# Antibody Fv design against replication restart protein PriB

Target, PriB: MNTLELSARVLECGAMRHTPAGLPALELLLVHESEVVEAGHPRRVELTISAVALGDLALLLADTPLGTEMQVQGFLAPARKDSVKVKLHLQQARRIAGSMGRDPLVG

Starting design, numbered sequentially along each chain: VH: QVQLVESGPGRVKPSQTLSLTCTVSGDSISSDIYGWNWIRQPAGKELEWIGRIVDDGFKDYNPSLKSRVTISVDRSKNEFSLTLNSVTAADTAVYFCGRSSEYIPLAYWGQGTLVTVSS VL: AIQMTQSPSTLSASVGDRVTITCRASQDIDDSLAWYQQKPGKAPKLLIYDATKLQSGVPTRFSGSGSGTEFTLTISSLQPDDFASYYCQQYYRGYTFGRGTKVEIK

All structures and binding effects described here were computed, not measured.

Variant 1. Heavy G35T sharply reduced predicted binding relative to the starting design, the initial reference. This CDR-H1 glycine had just grazed target A21, and the threonine variant could not be placed reliably. A branched side chain may not fit there.

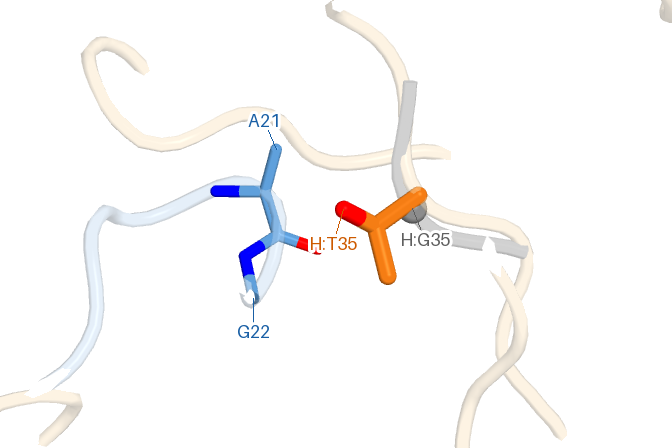
Heavy G35T overlaid on the reference pose near target A21 and G22, with the old residue gray, the new one orange and target residues blue. Each close-up shows one of several predicted models, with close polar atoms joined by dashes; only those that persist from model to model count as bonds in the text.

Variant 2. With heavy V54I and S100N together, predicted affinity was much lower. V54 in CDR-H2 had rested against target G22 and L23, while S100 in CDR-H3 hydrogen-bonded to the target P20 backbone. The variant's binding mode was uncertain, and either larger side chain could have caused crowding.

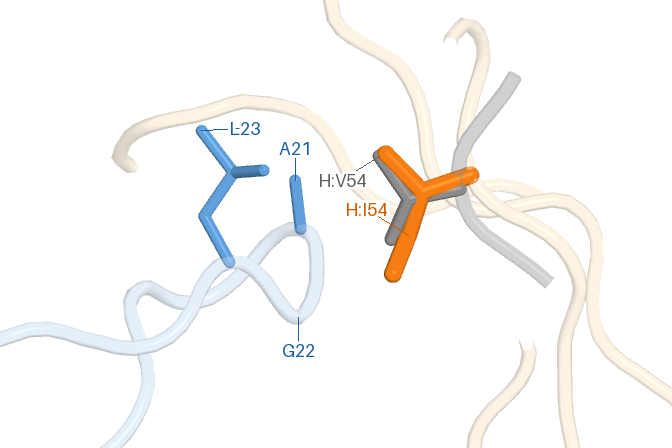
Heavy V54I overlaid on the reference pose near target A21, G22 and L23.

Variant 3. Heavy D56Q improved predicted binding and became the reference. Neither residue at this CDR-H2 position made a lasting target contact, but heavy R52 gained a hydrogen bond to the target P20 backbone. Any benefit of removing the negative charge was probably indirect.

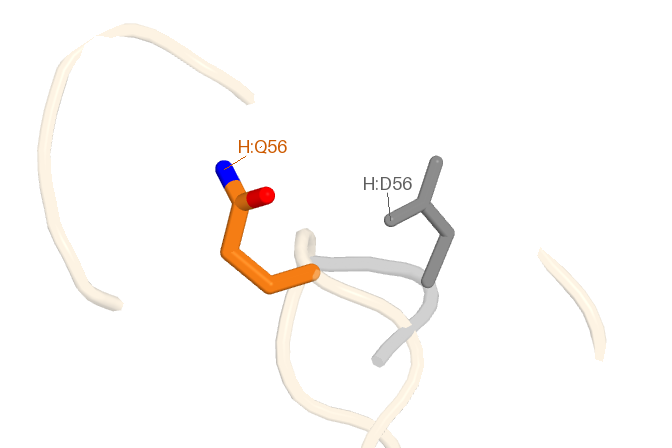
Heavy D56Q, with the old binder overlaid on the new pose and no target residue close enough to draw.

Variant 4. Heavy S100D made the modelled interaction far weaker. Serine had hydrogen-bonded to the target P20 backbone, whereas aspartate left the complex without a dependable pose. Together with variant 2, this suggested little room for anything larger than serine.

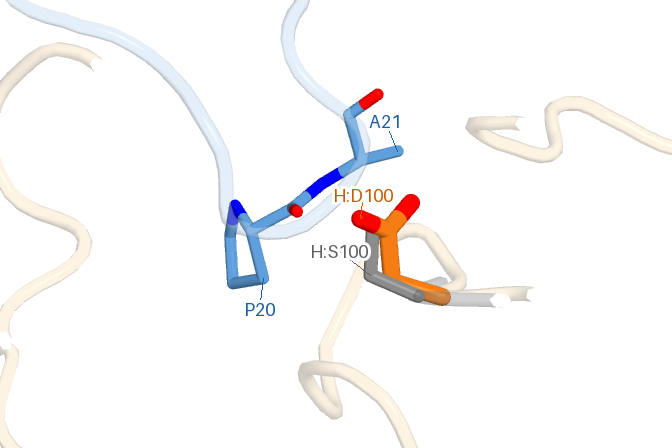
Heavy S100D with target P20 and A21.

Variant 5. Heavy Y34F left predicted binding essentially unchanged and was not kept. Both rings only brushed target A21 from CDR-H1, so the hydroxyl appeared to contribute little.

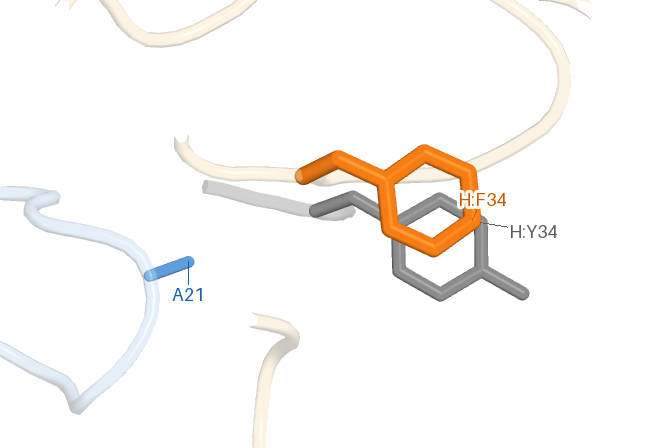
Heavy Y34F with target A21.

Variant 6. Heavy R52Y with light R93K gave higher predicted affinity, and both entered the reference. In CDR-H2, R52 had bonded to the target P20 backbone and lain against A21 and G22. Tyrosine stayed against G22 and hydrogen-bonded to its backbone and to target H18. In CDR-L3, lysine lost the arginine's bond to the target M16 backbone and only skimmed M16 and H18. Heavy Y103 also gained contact with target P78. The tyrosine's bonds offered a plausible explanation, but neither mutation was tested alone.

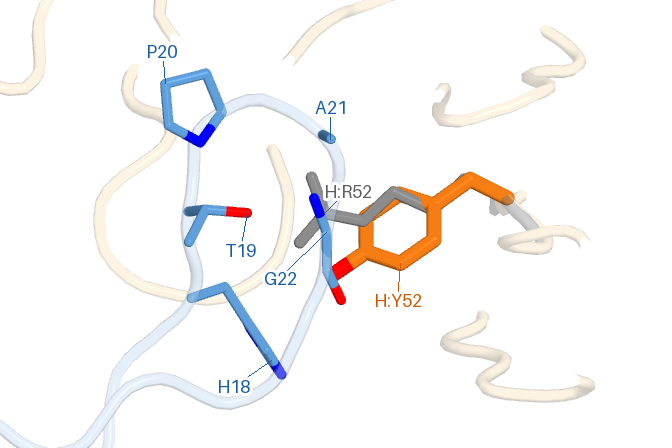
Heavy R52Y with target H18, T19, P20, A21 and G22.

Variant 7. Combining heavy V54A and D60N in CDR-H2 reduced predicted binding. Alanine still reached target G22 but gave up valine's hydrophobic contact with L23. Asparagine, like aspartate, hardly met target H18, and heavy Y52 lost its bond to that histidine. Either loss could have mattered, and the mutations' effects could not be separated.

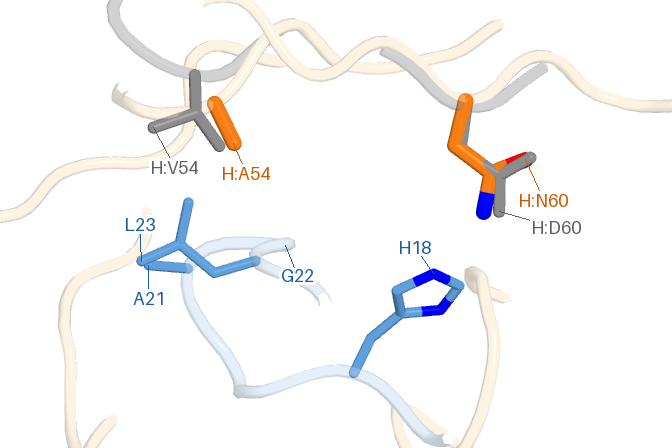
Heavy V54A and D60N with target H18, A21, G22 and L23.

Variant 8. Predicted affinity fell steeply with light Y49E. This framework tyrosine had only slight contact with target K81, and although glutamate could in principle pair with lysine, no reliable pose emerged. So little contact did not explain the loss; the ring may support neighboring loops.

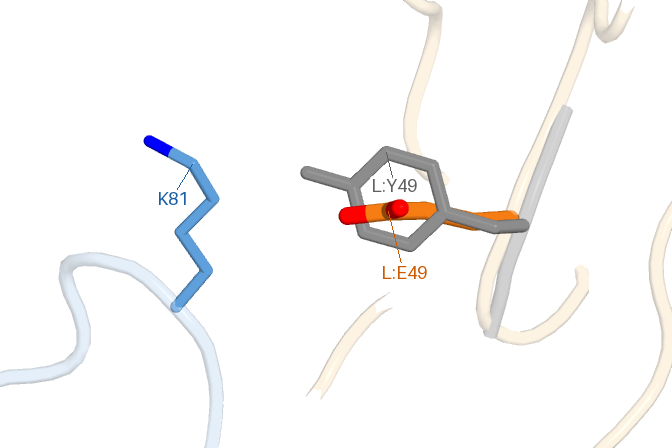
Light Y49E overlaid on the reference pose near target K81.

Variant 9. Light G94S made no appreciable difference to the modelled interaction, and the reference stood. The CDR-L3 hydrogen bond to target H18 survived, as suits a bond made through the binder's backbone. A salt bridge appeared between light D50 and target R80 without evident benefit.

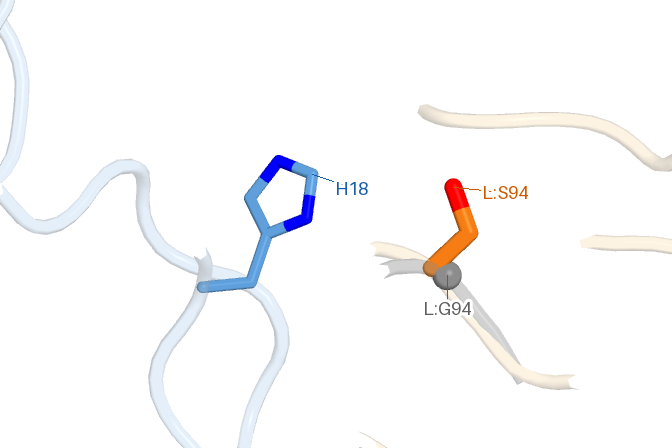
Light G94S with target H18.

Variant 10. Heavy I104R paired with light Y95F greatly reduced predicted binding. I104 in CDR-H3 had leaned on target K81; arginine, which lysine might repel, merely grazed target P20. In CDR-L3, phenylalanine lacked tyrosine's hydroxyl and lost the bond to the P20 backbone. Heavy E102 gained contacts with target T19 and A21, but heavy Y52 lost its bond to target H18, and heavy Y103 let go of target P78. Either mutation could have driven this rearrangement.

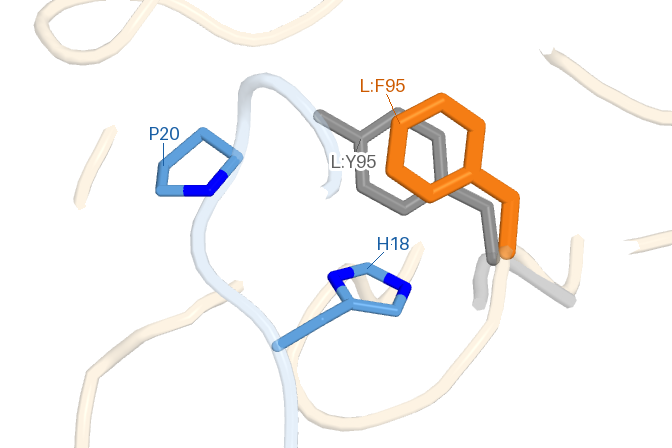
Light Y95F with target H18 and P20.

Variant 11. Heavy S101D strengthened the modelled interaction and was carried into the reference. This CDR-H3 position kept its backbone-to-backbone bond with target A21. Heavy D60 now sat against target H18, heavy P105 met target P20, and light D50 formed a salt bridge with target R80, while heavy S100 lost its bond to P20. Aspartate seemed to act by adjusting the surrounding fit.

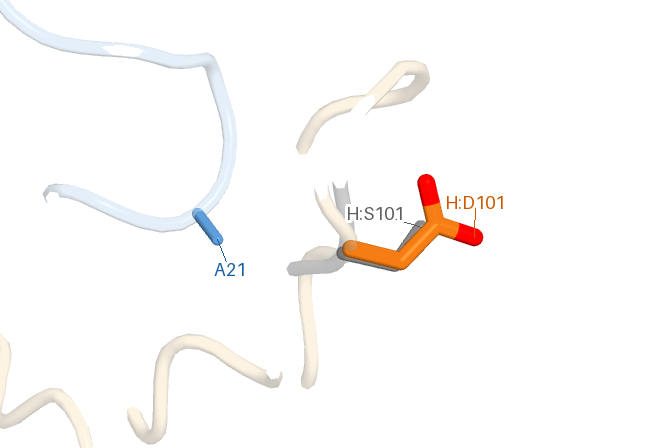
Heavy S101D with target A21.

Variant 12. Predicted affinity was lower with heavy F58L. The CDR-H2 phenylalanine had covered target L23, P24, G55 and D56, whereas leucine reached only the first two. Heavy Y52 picked up a bond to the target G22 backbone, but heavy D60 lost its contact with target H18. The patch apparently suited a broad, flat ring.

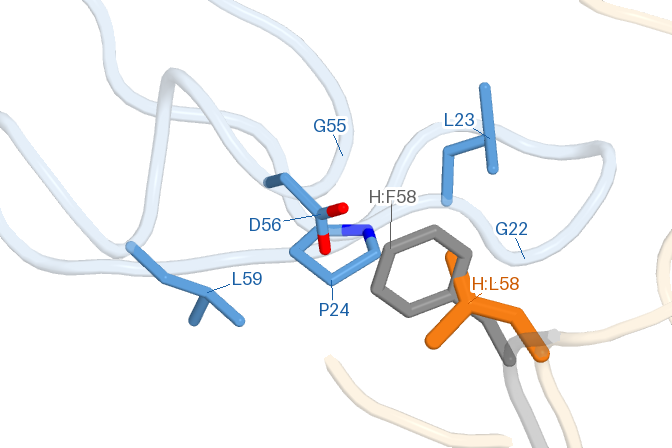
Heavy F58L with target G22, L23, P24, G55, D56 and L59.

Variant 13. Heavy D101T weakened the modelled interaction considerably. The backbone bond with target A21 persisted and heavy S100 regained its bond to target P20, but heavy D60 and P105 lost their contacts with target H18 and P20, respectively. The serine design had lacked those contacts too, so they may not explain the whole loss; threonine's branching may have strained the loop.

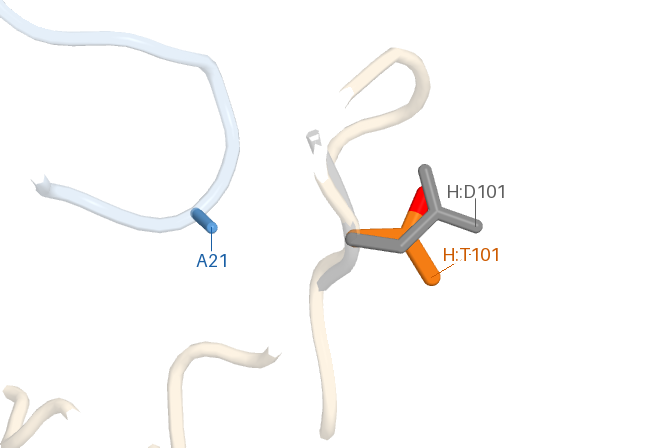
Heavy D101T with target A21.

Variant 14. Heavy G35M caused a large drop in predicted affinity. Glycine had sat at the edge of target A21, and methionine, like threonine, yielded no trustworthy pose. Similar results from a flexible and a branched side chain pointed to a lack of space.

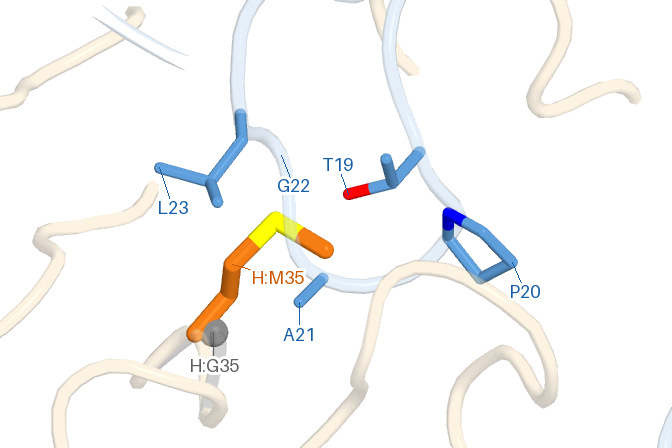
Heavy G35M overlaid on the reference pose near target T19, P20, A21, G22 and L23.

Variant 15. With heavy I33H, predicted binding stayed about level, and isoleucine was retained. Both side chains lay against target L23, suggesting that this CDR-H1 position could accept a more polar residue that preserved the contact.

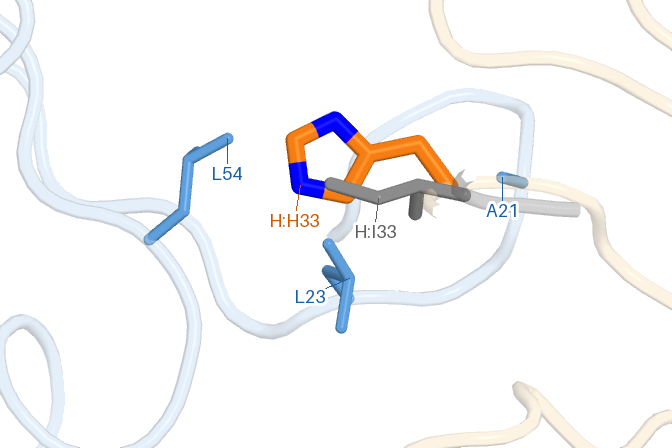
Heavy I33H with target A21, L23 and L54.

Variant 16. Heavy Y52T together with light D31A lowered predicted affinity, leaving the reference in place. The shorter threonine lost tyrosine's bond to target H18 and contact with G22, only brushing A21. In CDR-L1, alanine gave up the salt bridge to target R80, although light D30 formed one instead and light D50 settled against R80. Heavy S100 regained its bond to target P20, while heavy D60 and P105 lost their contacts. The replacement salt bridge made the tyrosine the likelier cause, but neither mutation was isolated.

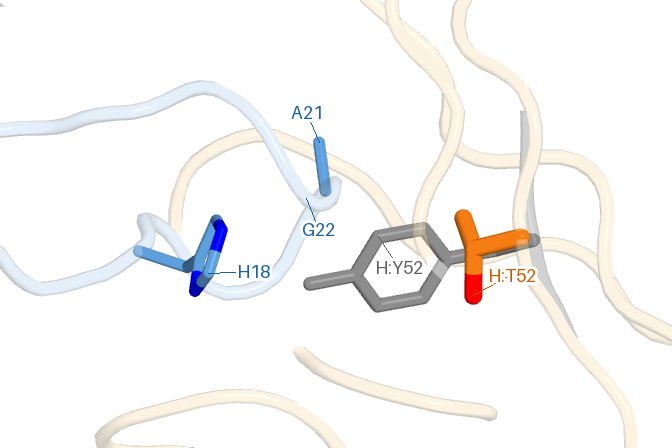
Heavy Y52T with target H18, A21 and G22.

The best design overall was variant 11, carrying heavy R52Y, D56Q and S101D and light R93K. Its interface was modelled with confidence, and its predicted binding was much stronger than the starting design's.

Final design: VH: QVQLVESGPGRVKPSQTLSLTCTVSGDSISSDIYGWNWIRQPAGKELEWIGYIVDQGFKDYNPSLKSRVTISVDRSKNEFSLTLNSVTAADTAVYFCGRSDEYIPLAYWGQGTLVTVSS VL: AIQMTQSPSTLSASVGDRVTITCRASQDIDDSLAWYQQKPGKAPKLLIYDATKLQSGVPTRFSGSGSGTEFTLTISSLQPDDFASYYCQQYYKGYTFGRGTKVEIK

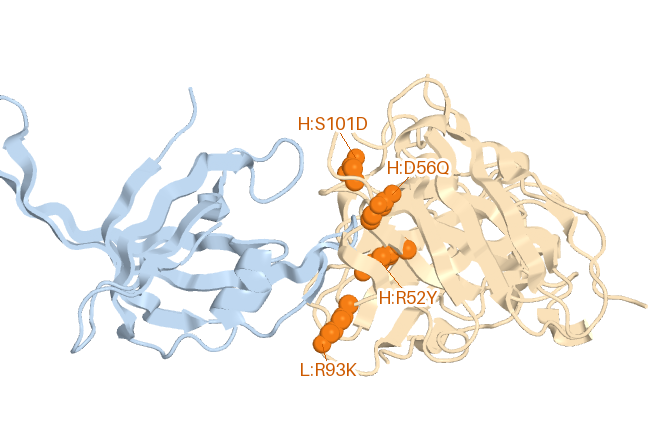
The final complex, with the target pale blue, the binder pale orange and side chains that differ from the start as orange spheres.

The predictions favored a close fit around target R17 to P24. Target H18 took hydrogen bonds from heavy Y52 and the backbones of light Y92 and G94. Target P20 lay against light Y91 and heavy P105, its backbone bonded to light Y95, while target A21 paired with the backbone of heavy D101. Around target L23, the models favored an aromatic ring at heavy 58 and a medium hydrophobic residue at heavy 54, the latter judged only from paired mutations. At a second patch, light D31 and D50 supplied negative charge to target R80, and heavy Y103 and I104 lay against target K81.

The predictions also favored glycine at heavy 35, glutamine over aspartate at heavy 56, serine at heavy 100, aspartate at heavy 101 and tyrosine at light 49. They argued against added bulk at heavy 35 or 100, threonine at heavy 101, glutamate at light 49, smaller side chains at heavy 52 or 58, and combining heavy I104R with light Y95F. Heavy 33, heavy 34 and light 94 each tolerated the one substitution tried.